Tuning a Helical Minibinder Against a Streptococcal DUF1033 Protein

The starting design is a 67-residue minibinder with two helices, and it has no reliably predicted position on its target, a DUF1033 family protein from Streptococcus. All structures and binding effects described here come from computation, not measurement.

Target sequence: MYQVINLCGDFEPWWFLDDWKEDITELQEFSTFEEAEQHFLKQWQDLQKGFPYFESRSDYLAAFWDNKELRWCEECTEDLQQYHSILLLKDYQLISEDRYNDKLSISNAEPRQPSSCRLSL

Starting binder sequence: NPPPNSPEGRFYNRIRRIIREILEDIVYFLLRIVKALAKEGKEENKAIKKALRAIIRVLKEIIALLQ

Predicted starting complex, target first:
């Protein structure tokens, strides 16, 4: 089974931290890769129009965000960037490398300067 | 940067990719620690979580420069 998954949370999708499934906002399953890919690409294009920033990888993992969408983390005492992500998985695992699509490997996020000078506070 | 299809350019791109992958592994490990500490919810872990997140921000910025 192939899964097309939407996430919303504190982390990009490619880290797969413990309990990452708690961030799932939508899940659809497909019996074929072709059906899953069609659904993924449609959502990917819609997300690209809906958010000013994104990072997308050839392995069908992508994160979309607006730098104004933050969550206050009381435990951290800071605002955390929120990521809206889309994933195409096979049996909840990364798809095989022979299915990677290099046309998905794009980003519009600018490299940021290190924020070390802010540590002086 | 050397031309990308020269011997020097191919070596340069390979080194960048290796360094990026190592840094991504470090970020992954640090994120696991931060999330585990956040789940505990202990006040004594607050400073450690904050320091780790600052390190993660710097590493992510370096990874972006190596793209």
């Amino acid at each position: 089974m192939y899964q097309v998954i939407n996430l919303c949370g504190d982390f990009e999708p490619w880290w797969f931290l413990d309990d990452w499934k708690e961030d799932i906002t939508e899940l659809q399953e497909f019996s074929t890769f072709e059906e899953a890919e069609q659904h993924f690409l449609k959502q990917w294009q819609d997300l690209q129009k809906g958010f000013p920033y994104f990072e997308s990888r050839s392995d069908y993992l992508a994160a979309f965000w607006d730098n104004k969408e933050l969550r206050w983390c009381e435990e951290c005492t800071e605002d955390l960037q929120q990521y809206h992500s889309i994933l195409l998985l096979k049996d909840y695992q990364l798809i095989s490398e022979d299915r990677y699509n290099d046309k998905l490997s794009i980003s519009n996020a600018e490299p940021r300067q290190p924020s070390s000078c802010r540590l002086s506070l | 940067n050397p031309p990308p299809n020269s011997p020097e350019g191919r070596f340069y791109n390979r080194i960048r990719r290796i360094i990026r992958e190592i840094l991504e592994d470090i970020v992954y490990f640090l994120l696991r620690i931060v999330k585990a500490l956040a789940k505990e919810g202990k006040e004594e872990n607050k400073a450690i979580k904050k320091a780790l997140r600052a390190i993660i921000r710097v590493l992510k910025e370096i990874i972006a420069l190596l793209q």

Each round makes two mutations in the working design, the best binder so far, and is judged against it.

Round 1. The p.Arg32Glu + p.Glu61Arg variant is predicted to bind less strongly. The mutations reverse one charge on each helix. Neither this variant nor the starting design settles convincingly on the target, so contacts cannot explain the decline. The starting design remains the working design.

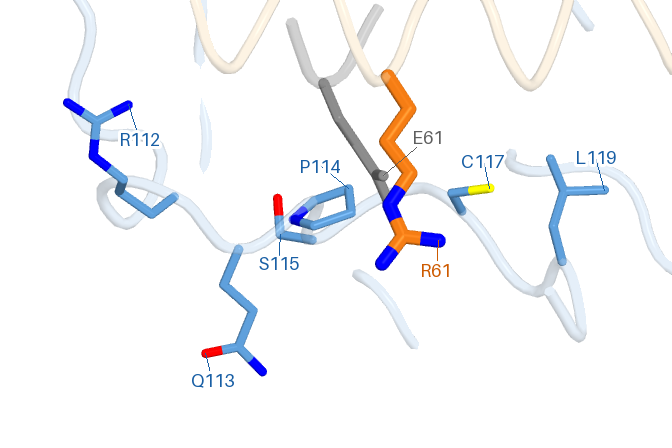
The p.Glu61Arg site, with the old side chain in gray, the new one in orange, and target residues including Arg112, Gln113 and Pro114 in blue. Dashes in these pictures mark polar contacts in a single prediction; the text counts only contacts that most of the models share.

Round 2. If we introduce p.Lys49Ile + p.Val58Glu, we can expect much tighter binding. The binder now takes up a defined position. On its second helix, Ile49 rests against target Cys76, while Glu58 only grazes target Pro114 and Ser116. A branched hydrocarbon plausibly suits the cysteine better than a charged lysine does, although the two mutations are not tested separately. Both enter the working design.

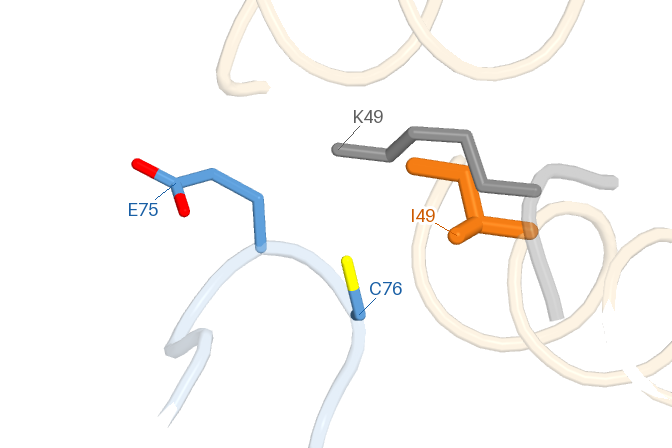
The p.Lys49Ile site with target Glu75 and Cys76.

Round 3. With p.Tyr28Arg + p.Ala38Val applied to the first helix, predicted binding is enhanced. Binder Tyr28 lies against target Trp15 and Leu17, whereas Arg28 keeps the Trp15 contact and hydrogen-bonds to the backbone of target Trp14 and Trp15. Binder Val38 meets target Glu75, as alanine does, but with more nonpolar surface. Either change could outweigh the loss of a salt bridge between binder Arg32 and target Asp18. Both are carried forward.

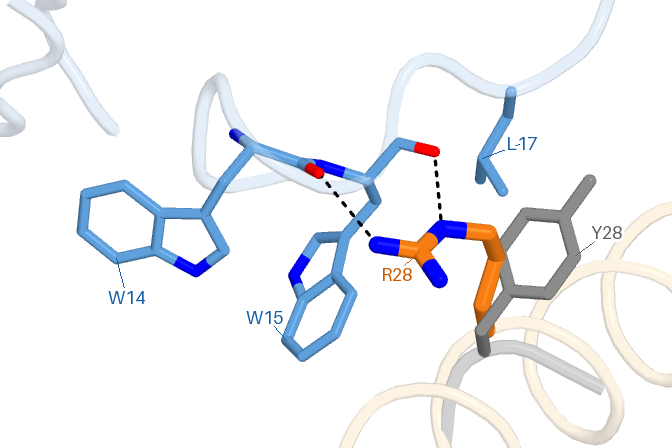
The p.Tyr28Arg site with target Trp14, Trp15 and Leu17.

Round 4. The p.Arg57His + p.Glu61Tyr variant is expected to bind about as strongly. The second helix gives up two salt bridges, from Arg57 to target Glu78 and from Glu61 to target Arg112. In exchange, His57 touches target Pro114, Tyr61 lies along the target loop from Pro111 to Pro114, and binder Glu58 and Ala64 also reach that loop. The added packing seems only to offset the lost charge pairs, and the working design stands.

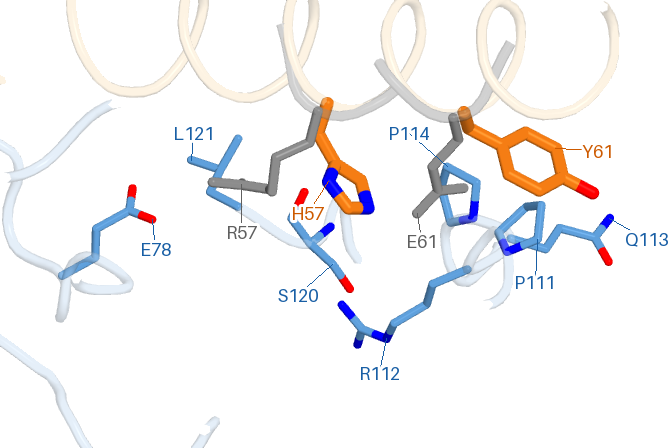
The p.Arg57His + p.Glu61Tyr sites with target residues including Glu78 and Pro111 through Pro114.

Round 5. If we introduce p.Arg28Phe + p.Glu58Val, the prediction is roughly steady binding. Binder Phe28 cannot make arginine's hydrogen bonds, but its ring covers target Trp15 and Leu17, which may compensate. Binder Arg32 regains target Asp18, and binder Lys39 replaces Lys35 as the partner of target Asp19. Position 58 makes no lasting contact with either side chain. Neither mutation is kept.

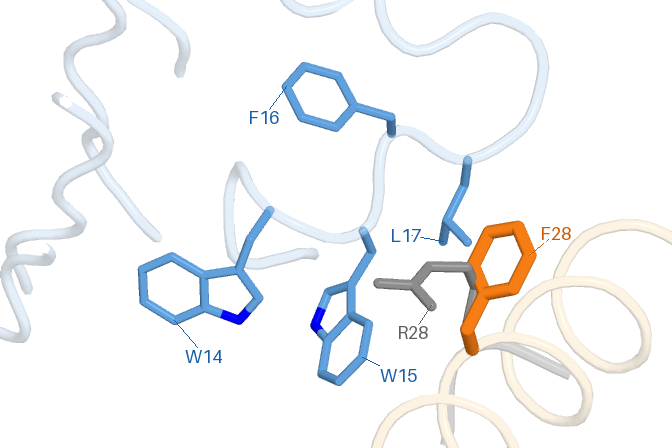
The p.Arg28Phe site with target Trp14 through Leu17.

Round 6. With p.Glu40Gln + p.Glu58Val applied, modelled binding is essentially maintained. Neither binder position engages the target consistently, before or after. Because restoring Val58 appears to cost little, Ile49 becomes the likelier source of the gain in round 2. The working design is unchanged.

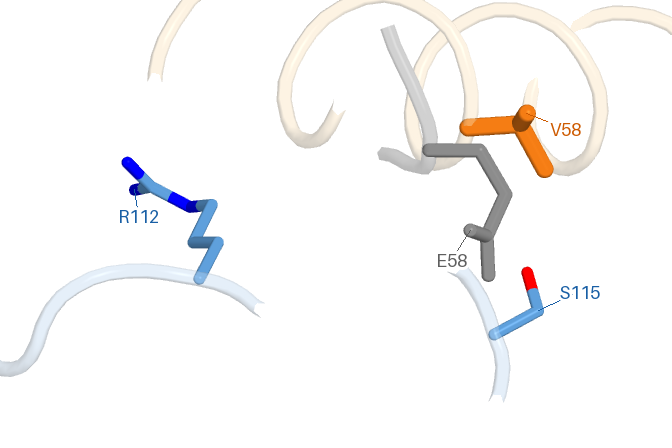
The p.Glu58Val site with target Arg112 and Ser115.

Round 7. The p.Lys46Arg + p.Arg53Tyr variant is predicted to bind less strongly. Binder Arg46 preserves lysine's salt bridge to target Glu74 and its contact with Thr77, but leaves Glu75. Binder Tyr53 stays on target Cys76 and adds Phe11 and Leu80, at the price of the salt bridge to Glu78. Removing a positive charge beside this acidic stretch is a plausible cause, though position 46 may contribute. Both mutations are dropped.

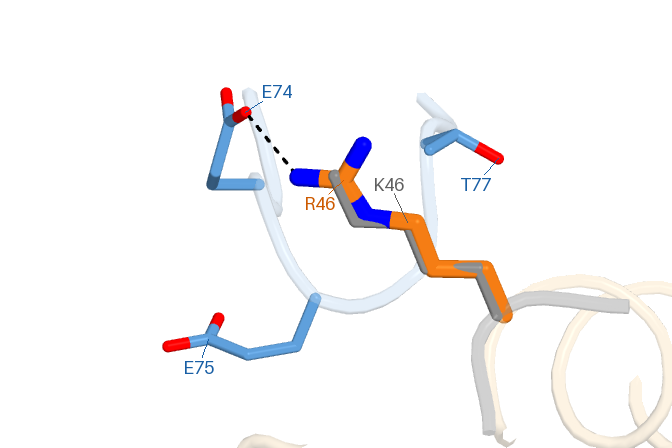
The p.Lys46Arg site with target Glu74, Glu75 and Thr77.

Round 8. If we introduce p.Phe29Ser + p.Glu61Asp, we can expect little change in binding. Binder position 29 has no stable target contact in either form. The shorter Asp61 still touches target Arg112 but forms no salt bridge, and binder Lys35 slips off target Leu17. Those two interactions therefore look dispensable. The pair is not adopted.

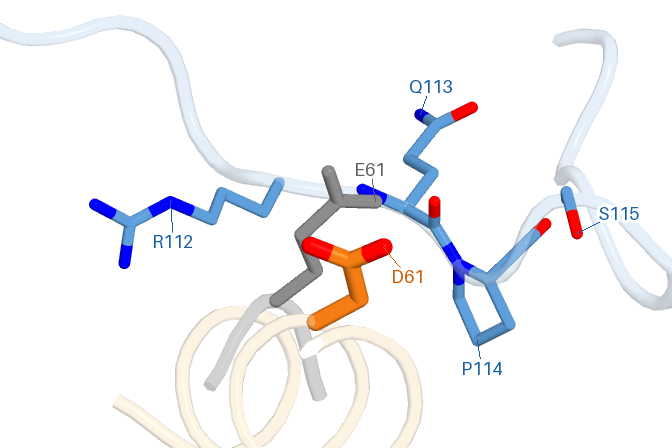
The p.Glu61Asp site with target Arg112 through Ser115.

Round 9. With p.Arg57Gln + p.Glu61Ala applied, computed binding stays about level. Binder position 57 exchanges its salt bridge to target Glu78 for a hydrogen bond to target Arg112. Binder Ala61 cannot pair with that arginine's charge, but sits against it and target Pro114. As in round 4, neutral contacts seem able to replace both bridges without improving on them. The working design stays as it is.

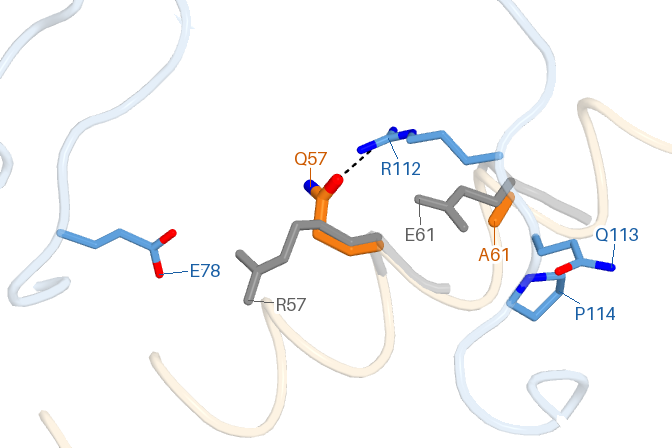
The p.Arg57Gln + p.Glu61Ala sites with target Glu78, Arg112, Gln113 and Pro114.

Round 10. The p.Lys35Phe + p.Glu61Asp variant is expected to bind about as strongly. Binder Lys35 lies across target Phe11 and Leu17 and pairs with Asp19, whereas Phe35 contacts target Phe11 and Asp18. Binder Lys39 takes over the bridge to Asp19, which may cushion the change. Binder Asp61 here loses regular contact with the target. Neither mutation is retained.

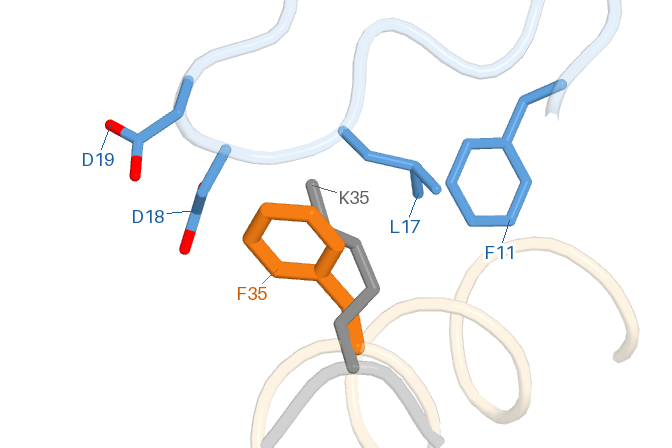
The p.Lys35Phe site with target Phe11, Leu17, Asp18 and Asp19.

Round 11. If we introduce p.Arg28Asn + p.Ile49Glu, the prediction is much looser binding. Binder Asn28 still hydrogen-bonds to the backbone of target Trp15, but no longer packs against that residue or bonds to Trp14. Binder Glu49 stays on target Cys76 and loses Glu75. Nearby, binder Lys46 parts from target Glu74 and Glu75, and binder Arg53 loses its packing against target Glu78. This pattern suggests that the acidic patch repels the new carboxylate, although the shorter residue 28 may share the blame. The pair is discarded.

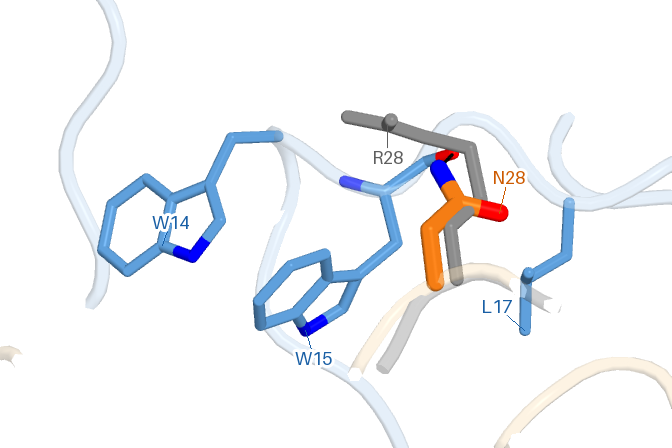
The p.Arg28Asn site with target Trp14, Trp15 and Leu17.

Round 12. With p.Arg28Met + p.Lys60Met applied, predicted binding is sharply reduced. Both methionines touch target Trp15, but the backbone hydrogen bonds from Arg28 disappear, as does the salt bridge from Lys60 to target Glu12. Binder Glu24 also loses target Trp15 and target Arg57, while binder Arg32 recovers target Asp18. Since round 5 tolerates losing the same hydrogen bonds, suspicion falls on position 60, though methionine may also be a poorer substitute than phenylalanine at 28. Neither is kept.

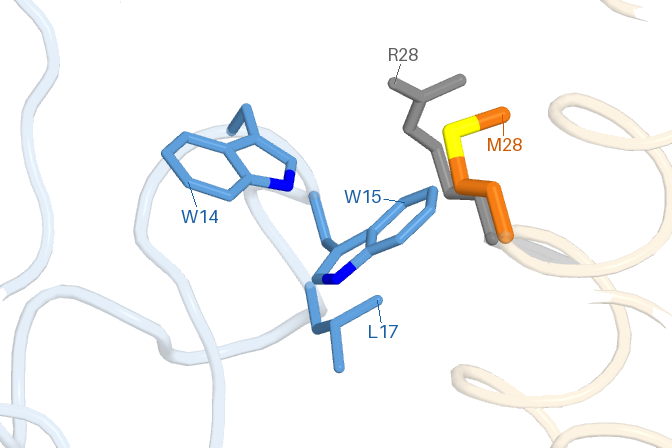
The p.Arg28Met site with target Trp14, Trp15 and Leu17.

Round 13. The p.Leu31Ile + p.Glu58Asp variant is modelled as binding less strongly. Binder Ile31 meets the same target residues as leucine, namely Phe11, Trp15 and Leu17. Binder Asp58 even gains packing against target Pro114 and Ser115 and hydrogen bonds to Ser115 and Ser116. However, binder Arg28 loses its bond to the backbone of target Trp14. Isoleucine branches closer to the main chain and may fit this hydrophobic cluster less well, but the contacts do not settle the cause. The variant is set aside.

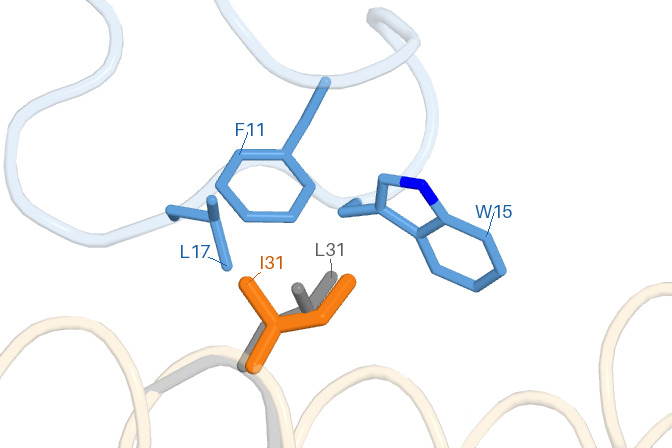
The p.Leu31Ile site with target Phe11, Trp15 and Leu17.

Round 14. If we introduce p.Lys46Gly + p.Lys50Arg, we can expect looser binding. Binder Gly46 only brushes target Glu75, forfeiting the salt bridge to Glu74 and the packing against Thr77. Glycine also tends to destabilize helices. Binder Arg50 turns a glancing contact with target Thr77 into a hydrogen bond, apparently too little to compensate, and binder Lys35 loses its bridge to target Asp19. Both mutations are dropped.

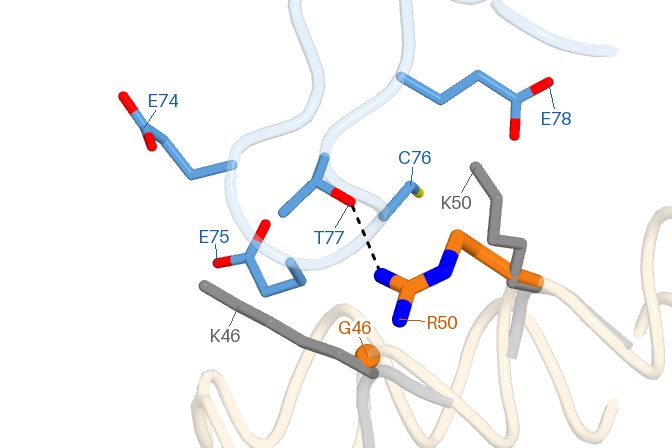
The p.Lys46Gly + p.Lys50Arg sites with target Glu74 through Glu78.

Round 15. With p.Arg28Ile + p.Lys60Asn applied, computed binding is greatly reduced. Binder Ile28 rests on target Trp15 without hydrogen bonds, and binder Asn60 merely skims that tryptophan, abandoning the bridge to target Glu12. As in round 12, removing Arg28 and Lys60 together is costly, but their shares cannot be separated. The working design keeps both basic residues.

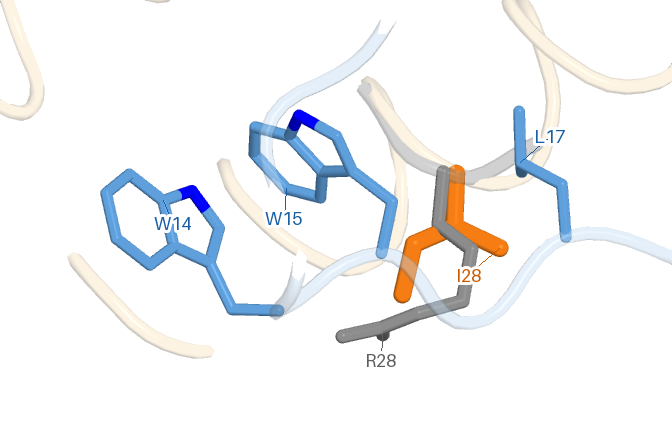
The p.Arg28Ile site with target Trp14, Trp15 and Leu17.

Round 16. The p.Val38Ala + p.Arg57Leu variant is predicted to bind less strongly. Binder Ala38 still touches target Glu75, but binder Lys46 no longer does. Binder Leu57 loses the bridge to target Glu78 and, unlike histidine or glutamine there, finds no other partner. Either change could be responsible, and a role for Val38 would agree with round 3. Neither mutation is adopted.

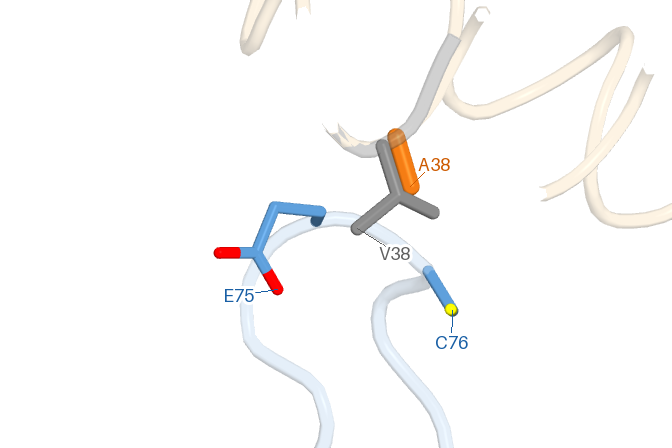
The p.Val38Ala site with target Glu75 and Cys76.

The best design overall is the one from round 3, carrying p.Tyr28Arg + p.Ala38Val + p.Lys49Ile + p.Val58Glu. It has a confidently modelled interface and is predicted to bind far better than the starting design.

Final binder sequence: NPPPNSPEGRFYNRIRRIIREILEDIVRFLLRIVKALVKEGKEENKAIIKALRAIIRELKEIIALLQ

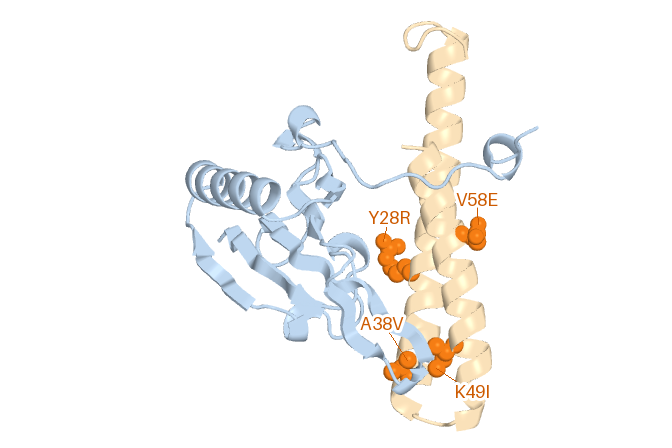
The final complex, with the target in pale blue, the binder in pale orange, and side chains that differ from the start as orange spheres.

The predictions favor a binder that covers two target surfaces. The first is the hydrophobic cluster of Phe11, Trp15 and Leu17, met by binder Glu24, Val27, Arg28, Leu31 and Lys35. Position 28 does well with arginine, which also reaches the target backbone, or with a phenylalanine ring, and leucine appears preferable to isoleucine at 31. Alongside, binder Lys60 pairs with target Glu12. The second surface is the acidic stretch from target Glu74 to Glu78. It favors nonpolar packing from binder Ile49 and probably Val38, accompanied by positive charges at binder positions 46 and 53.

Binder positions 29, 40, 58 and 61 appear more permissive, 35 accepts phenylalanine, and 57 tolerates neutral residues that find another contact. With the caution that all mutations come in pairs, the predictions argue against a charge at 49, glycine at 46, tyrosine at 53, and replacing Arg28 and Lys60 together with neutral side chains. Extra contacts with the target segment from Pro111 to Ser116 bring no predicted net gain once the two main surfaces are covered.